User: The target is the cell division protein ZapA from Gammaproteobacteria: MSVSQPVLAVTVFGRDYQFKVPQGQQTQLQQLADSLNEKLSVLHSQSPLSSRDQLLVLTTLNTLLELSQLQQQSAQAQHSISNLLQQISGQLKPA

The starting antibody Fv, with heavy (HC) and light (LC) chains each numbered sequentially: VH: QVQLQESGPGLVKPSQTLSLTCSFSGFIFNDPLVVLGWIRQPSGKGLEWLAYILTKGNTTYNPSLKSRLTISKDTSKNQVSLKITSVTAADTAVYFCARGEENKIGYWGQGTLVTVSS VL: DIQMTQSTSSLSASVGDRVTITCRASQRISKNLAWYQQKPGKAVKLLIYYADTLDSGVPSRFSGSGSGTDYTLTISSLQQEDFATYFCQQSFSIPLTFGQGTKLEIK

Structure prediction before any mutation:
Amino acid sequence: MSVSQPVLAVTVFGRDYQFKVPQGQQTQLQQLADSLNEKLSVLHSQSPLSSRDQLLVLTTLNTLLELSQLQQQSAQAQHSISNLLQQISGQLKPA
Amino acid sequence: QVQLQESGPGLVKPSQTLSLTCSFSGFIFNDPLVVLGWIRQPSGKGLEWLAYILTKGNTTYNPSLKSRLTISKDTSKNQVSLKITSVTAADTAVYFCARGEENKIGYWGQGTLVTVSS
Amino acid sequence: DIQMTQSTSSLSASVGDRVTITCRASQRISKNLAWYQQKPGKAVKLLIYYADTLDSGVPSRFSGSGSGTDYTLTISSLQQEDFATYFCQQSFSIPLTFGQGTKLEIK
């Protein structure tokens, strides 16, 4: 027997969208929708006659850029941790 | 039936503040893609965009005039207002209220003439 | 600022003629262009948006075309009521800017 997931409706720039979401994740989806609406409002004020599609594409590209930058930062942090661990290991061994 | 109607002073003296009001009907100003604002036309000349206000209250101004412009809304009265400070004869124009969205300015008022003269 | 230039300020034509009005932007505007009709004593009327999309209720004799910096409005068979001034307007960036207008006079 399958258990159907609850459906959550969120509003993005005046249009409702429905998603099946796992139990316990509805608040997170609502918070993401709120963040998206805030980002869209900022871009809309900079280009007040842009279409919904243009604003969504720009917001998506900006978000993908931020994700790429965070992924690069995470990789650099892992490299720094690996270097530190190797230094510690080298200091514990007799020369 | 979307309607926009401008109201203004007709005659304003130089250095004073010009105040305009647009009363709108036929829609509720709650669509996030809709903007309301002002465009003016000096006699025999082209159109000049002045300002827009968004449903959330964000404002956008023509940079060449930004220091003298204030746009505001009163949602309970279905009104959008514009103030222009320190007016000169160059501010003499027909002032249009307009509603825009998604690549178009689909609704315009009939315009109100404001003359700046001593 | 993006300058919009309508090279012809006045144009004369007869009823039934095909009329073309041109508009040039000082940079690419990616079809973010609208056309308006203005008659004395009447509200400004939107005709075309996004360069080539006809607004609801506008007669099919009106059409728009163009891309990049060069755009045109065409009236395929001019009618008596088409005597007016026509403006282009870009919505690519602020400030929103208009062409200076083309006055269409019927002979």

Reply: None of these binders has been made or tested, so all structures and binding effects are predictions.

User: Rate the first trial, HC Asn58His with LC Asn32Ser and Ser91Gly, as positive, negative or null for affinity.

Reply: Null, by prediction, so the starting design remains the parent. HC His58 rests against ZapA Ser41 and Ser45, where asparagine only grazes Ser45. However, LC position 32 loses its hydrogen bond to ZapA Gln54, and LC position 91 its packing against ZapA Leu49. Gain and losses may cancel.

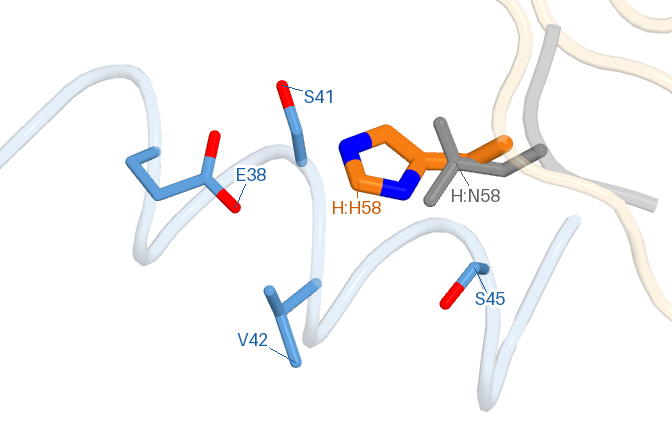
HC Asn58His near ZapA Ser41 and Ser45, with the old side chain gray, the new one orange and target residues blue. These views use one predicted model apiece and draw its polar contacts as dashes; the text goes by what most predictions agree on, which may be fewer bonds.

User: Are HC Val35Trp and Thr60Ile with LC Leu96Ile likely to hurt the interaction?

Reply: Yes, they are predicted to hurt it. In the parent, HC Val35 and LC Leu96 lie against ZapA's loop residues Pro48 and Leu49, respectively, while HC Thr60 hydrogen-bonds to the ZapA Ser45 backbone. The variant cannot be placed reliably, so crowding by tryptophan and loss of threonine's hydroxyl are only possible causes.

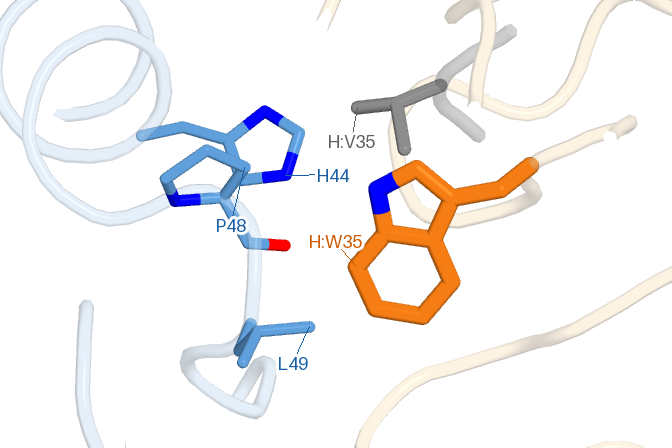
HC Val35Trp beside ZapA His44, Pro48 and Leu49.

User: Report the expected binding outcome of HC Asn103His relative to the parent.

Reply: Binding is expected to improve, and this becomes the parent. This CDR-H3 residue keeps its backbone-to-backbone hydrogen bond with ZapA Leu49 and adds packing against ZapA Ser51. The broader imidazole ring plausibly covers the target loop better, outweighing lost packing between HC Tyr52 and ZapA Leu49.

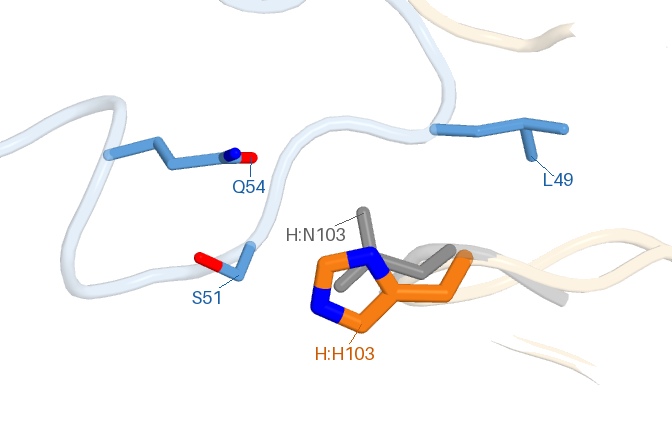
HC Asn103His with ZapA Leu49, Ser51 and Gln54.

User: Is HC Ile105Tyr with LC Gln89Phe positive, negative or null for affinity?

Reply: Strongly negative, as predicted here. The parent's HC Ile105 sits against ZapA Leu49, which LC Gln89 just brushes. No dependable pose emerges, but two aromatic rings may overfill the space around that leucine.

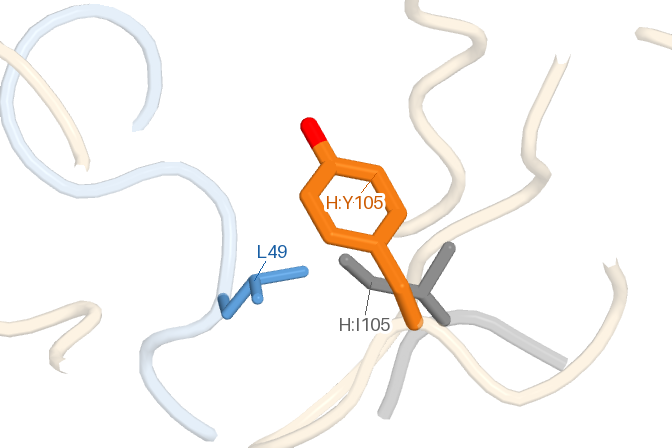
HC Ile105Tyr next to ZapA Leu49.

User: Would HC Glu101Val, Glu102Leu and His103Arg hurt the interaction?

Reply: Yes, the predicted damage is large. In the parent, HC Glu101 grazes ZapA Leu49, HC His103 bonds to that leucine's backbone, and both HC Glu102 and His103 meet ZapA Ser51. Removing two negative charges and adding a positive one may unsettle CDR-H3, though the new contacts are too uncertain to tell.

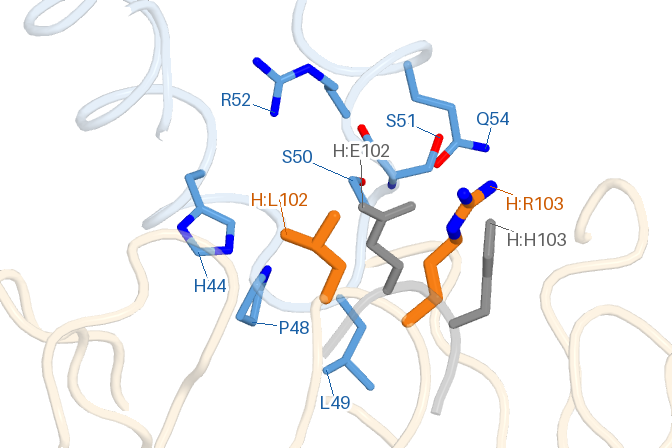
HC Glu102Leu and His103Arg, overlaid on the parent's pose, near ZapA Leu49, Ser51 and Arg52.

User: What binding outcome is expected for HC Thr60His with Ile105Tyr?

Reply: Binding is expected to be greatly impaired. The parent uses these positions to hold ZapA Ser45 and Leu49, and the variant has no trustworthy pose. Both trials containing HC Ile105Tyr fare badly, which casts suspicion on the bulky tyrosine without isolating it.

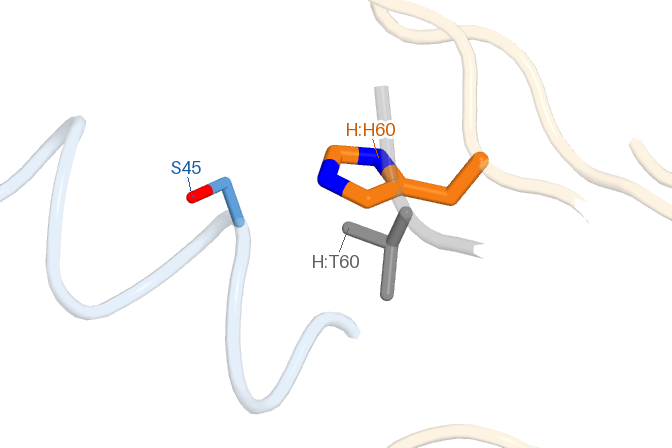
HC Thr60His beside ZapA Ser45.

User: Rate HC Lys56Asp for affinity.

Reply: Null, in the prediction, so the parent keeps lysine. Lysine only skims Ser41 on the ZapA helix, whereas aspartate hydrogen-bonds to it, as HC Asn58 now does too. Such bonds may do little more than replace bonds to water.

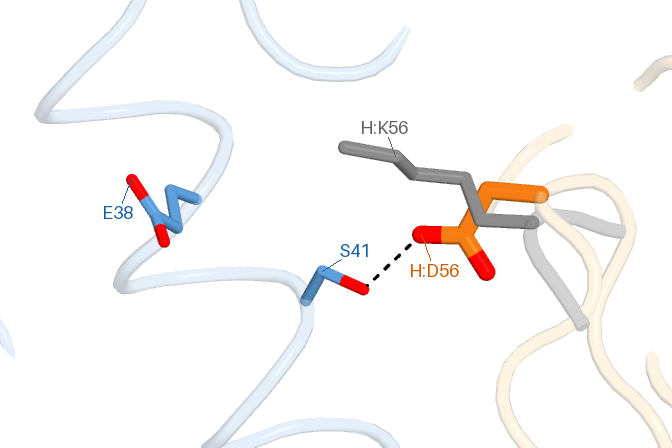
HC Lys56Asp with ZapA Glu38 and Ser41.

User: Are HC Leu33Tyr and Glu101Asp with LC Asn32Leu likely to hurt binding?

Reply: Yes, predicted binding falls sharply. The parent's HC Leu33 nestles against ZapA Phe13 and Arg52, while HC Glu101 and LC Asn32 only brush ZapA Leu49 and Gln54, respectively. Tyrosine may be too large for leucine's place, but without a reliable pose the cause stays open.

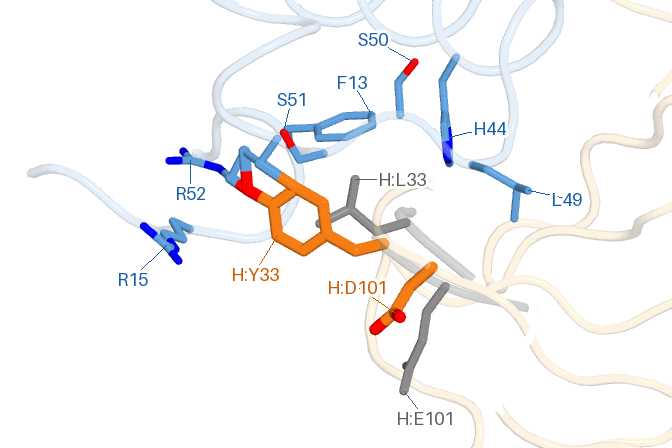
HC Leu33Tyr and Glu101Asp near ZapA Phe13, Leu49 and Arg52.

User: Report the expected outcome of HC Pro32Tyr, Glu101Leu and His103Thr.

Reply: Modelled binding is impaired relative to the parent. HC Tyr32 keeps proline's contacts with ZapA Phe13, Gly14 and His44, and HC position 101 still hardly reaches ZapA Leu49. HC Thr103 retains the backbone bond but gives up packing on ZapA Ser51. That loss may contribute, even though HC Tyr52 regains ZapA Leu49.

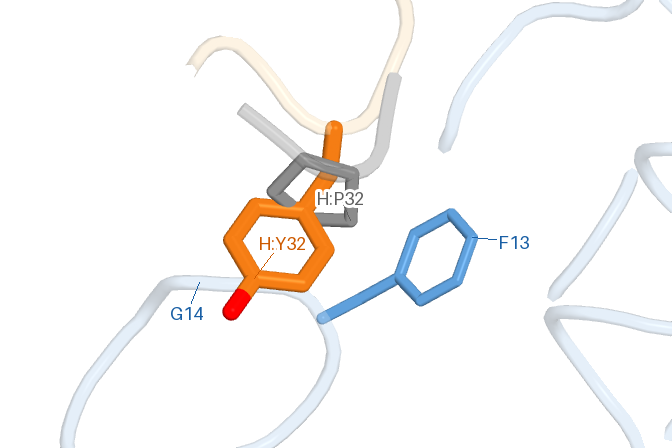
HC Pro32Tyr beside ZapA Phe13 and Gly14.

User: Positive, negative or null: HC His103Asn with LC Lys31Gly and Ile94Thr?

Reply: Negative, by prediction. Restoring HC Asn103 removes the packing on ZapA Ser51, undoing a substitution that helps on its own. LC Thr94 keeps ZapA Pro48 but loses isoleucine's contact with ZapA Gln46, which may add to the cost. LC position 31 has no lasting target contact either way.

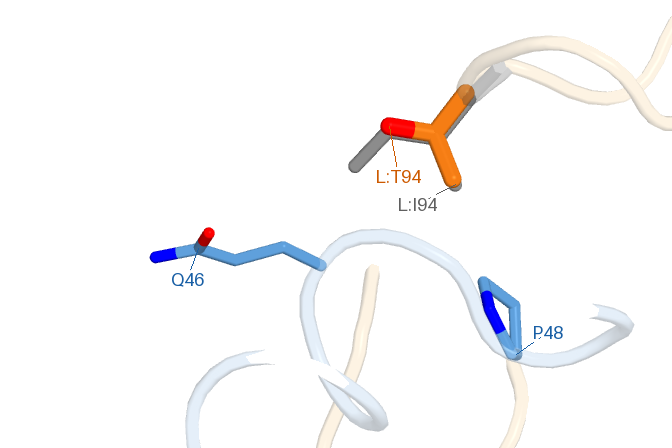
LC Ile94Thr with ZapA Gln46 and Pro48.

User: Is HC Leu54Pro with Glu101Leu likely to hurt the interaction?

Reply: No, it is predicted to help, and both substitutions enter the parent. HC Leu54 leans on ZapA His44 and Ser45, whereas proline merely grazes His44. HC position 101 stays at the fringe of ZapA Leu49, and the backbone hydrogen bond to ZapA His44 shifts from HC Pro32 to HC Leu33. These contacts do not explain the gain. Proline might stiffen CDR-H2, but neither substitution is tried alone.

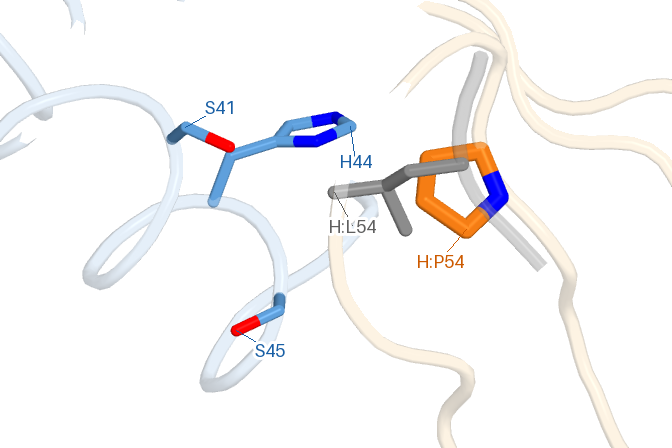
HC Leu54Pro near ZapA Ser41, His44 and Ser45.

User: How are HC Phe29Trp, Lys56Asp and Asn58Arg expected to compare with the parent?

Reply: Computed binding improves, and all three carry forward. Where asparagine hardly meets ZapA Ser45, HC Arg58 forms a salt bridge with ZapA Glu38, hydrogen-bonds to its Ser41 and lies along its Val42 and Ser45. HC Asp56 also bonds to ZapA Ser41, while HC position 29 makes no steady contact before or after. Arginine's reach and positive charge seem well suited to this helix, although the trial does not separate its share.

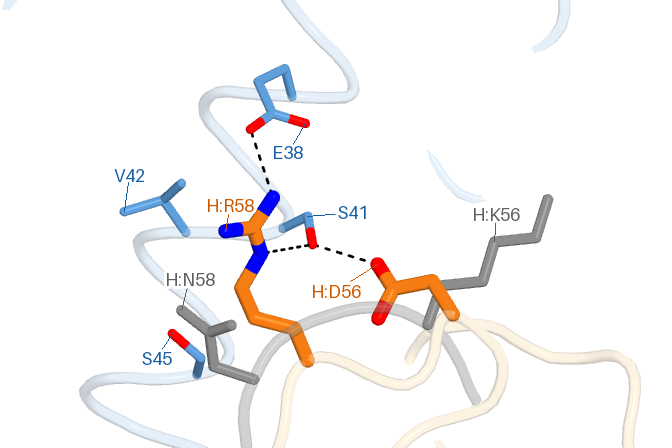
HC Asn58Arg and Lys56Asp with ZapA Glu38, Ser41, Val42 and Ser45.

User: Rate HC Leu33Pro with LC Asn32His for affinity.

Reply: Strongly negative, according to the prediction. HC Pro33 keeps leucine's contacts with ZapA Phe13, His44 and Arg52. LC His32 turns a faint touch on ZapA Gln54 into a hydrogen bond, and HC Asp31 gains a salt bridge with ZapA Arg52. The contacts leave the drop unexplained, though consecutive prolines might strain CDR-H1.

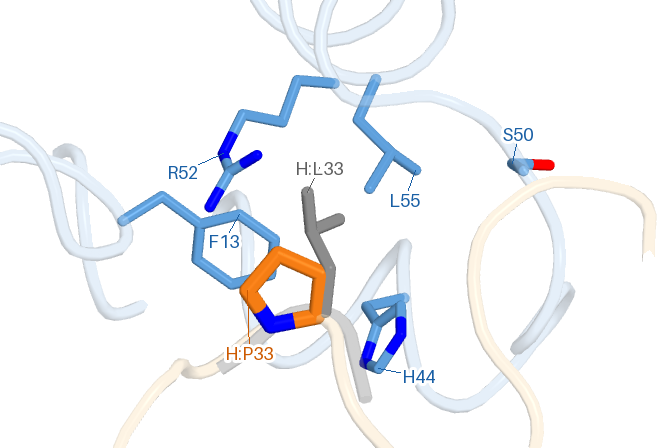
HC Leu33Pro among ZapA Phe13, His44 and Arg52.

User: Would HC Pro32Lys with Arg58His hurt binding?

Reply: Yes, a severe loss is predicted. HC Lys32 keeps ZapA Phe13 but loses its neighbor Gly14. HC His58 only rests on ZapA Ser41, giving up arginine's salt bridge, hydrogen bond and packing along the helix. Shorter and mostly uncharged, histidine is probably a poor partner for ZapA Glu38, though either substitution could contribute.

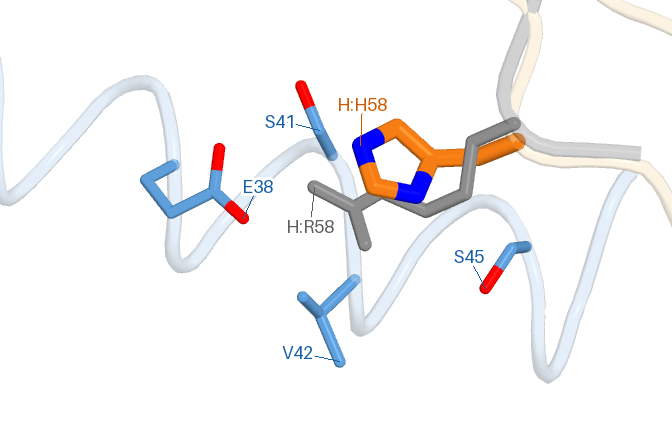
HC Arg58His with ZapA Glu38, Ser41, Val42 and Ser45.

User: Report the expected outcome of HC Glu102Asp with LC Ile94Tyr.

Reply: Binding is expected to be impaired. HC Glu102 packs against ZapA Ser51 and bonds to the ZapA Arg52 backbone, while aspartate, one carbon shorter, scarcely reaches either. LC Ser91 also loses its packing on ZapA Leu49. LC Tyr94 keeps ZapA Pro48 and adds contact with ZapA Ser47 and a bond to the Leu49 backbone, but these and other new contacts apparently fail to compensate.

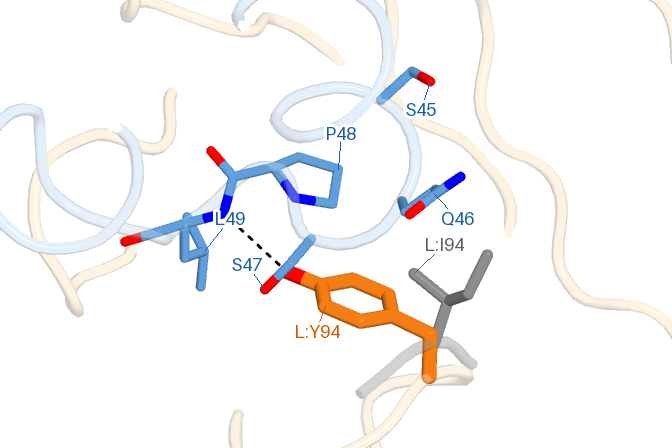
LC Ile94Tyr beside ZapA Ser47, Pro48 and Leu49.

User: Are HC Pro32Phe, Val35Ser and Asp56Leu positive, negative or null?

Reply: The predicted effect is strongly negative. In the parent, HC Pro32 covers ZapA Phe13 and Gly14, HC Val35 lightly touches ZapA His44, Pro48 and Leu49, and HC Asp56 bonds to ZapA Ser41. Leucine's side chain cannot make that bond, but the variant's placement is too uncertain to assign blame.

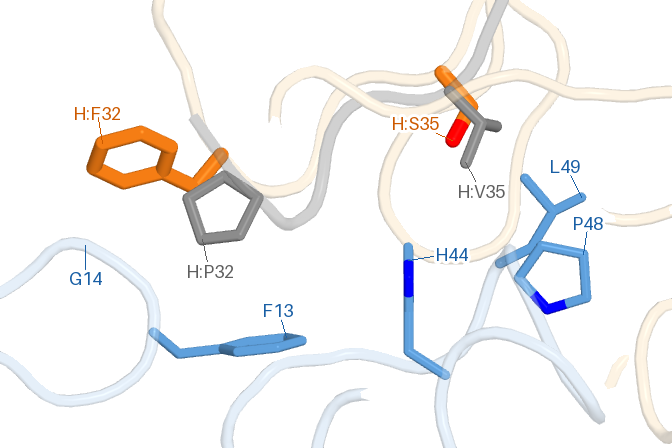
HC Pro32Phe and Val35Ser near ZapA Phe13, Gly14 and Pro48.

User: Are HC Pro32Tyr, Thr60Gln and Ile105Val likely to hurt the interaction?

Reply: Yes, they are predicted to hurt it badly. HC Tyr32 still covers ZapA Phe13 and Gly14, but HC Gln60 touches ZapA Ser45 without threonine's hydrogen bond, and the smaller HC Val105 nearly loses ZapA Leu49. HC Glu102 also loses its bond to ZapA Arg52. These losses plausibly add up.

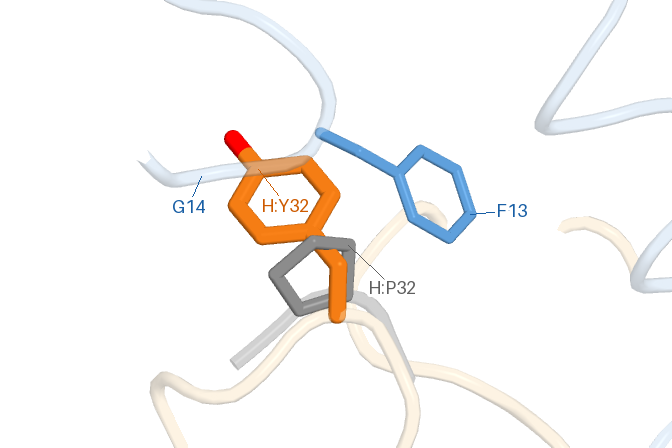
HC Pro32Tyr with ZapA Phe13 and Gly14.

User: Which design ranks best overall, and what does this target want from a binder?

Reply: The best carries HC Phe29Trp, Leu54Pro, Lys56Asp, Asn58Arg, Glu101Leu and Asn103His, with LC unchanged: VH: QVQLQESGPGLVKPSQTLSLTCSFSGFIWNDPLVVLGWIRQPSGKGLEWLAYIPTDGRTTYNPSLKSRLTISKDTSKNQVSLKITSVTAADTAVYFCARGLEHKIGYWGQGTLVTVSS VL: DIQMTQSTSSLSASVGDRVTITCRASQRISKNLAWYQQKPGKAVKLLIYYADTLDSGVPSRFSGSGSGTDYTLTISSLQQEDFATYFCQQSFSIPLTFGQGTKLEIK

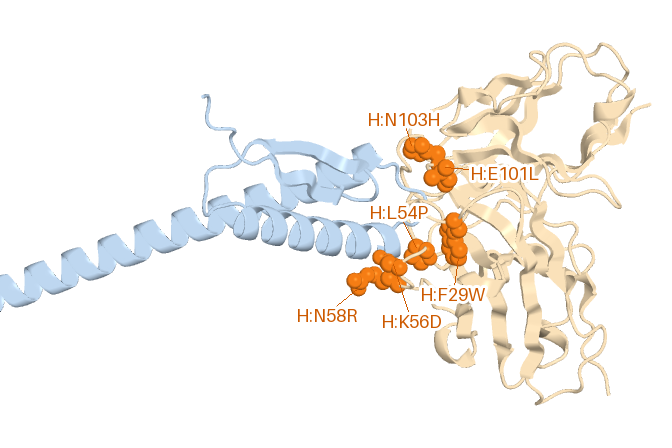
The whole final complex, with ZapA pale blue, the binder pale orange and side chains that differ from the start as orange spheres.

It is predicted to bind far better than the starting design, with moderate confidence in the modelled interface.

Around ZapA Pro48 and Leu49, the predictions favor a close, largely hydrophobic fit from HC Tyr52 and Ile105 and LC Ser91, Ile94 and Leu96. Beside it, they favor histidine at HC 103, which bonds to the ZapA Leu49 backbone, covers ZapA Ser51 and is the only gain traced to a single substitution. HC 102 appears to need glutamate's length to reach the ZapA Arg52 backbone.

Along the ZapA helix, they favor polar partners: a long, positive HC Arg58 for Glu38, HC Asp56 alongside it for Ser41, and HC Thr60 for the Ser45 backbone. At ZapA Phe13 and Gly14, they favor keeping the nonpolar HC Pro32 and Leu33.

The warnings all come from combined substitutions, so they are less certain individually. The predictions disfavor crowding ZapA Pro48 and Leu49 with more aromatic rings, shortening HC Arg58, Glu102 or Ile105, and replacing HC Pro32, Leu33 or Thr60.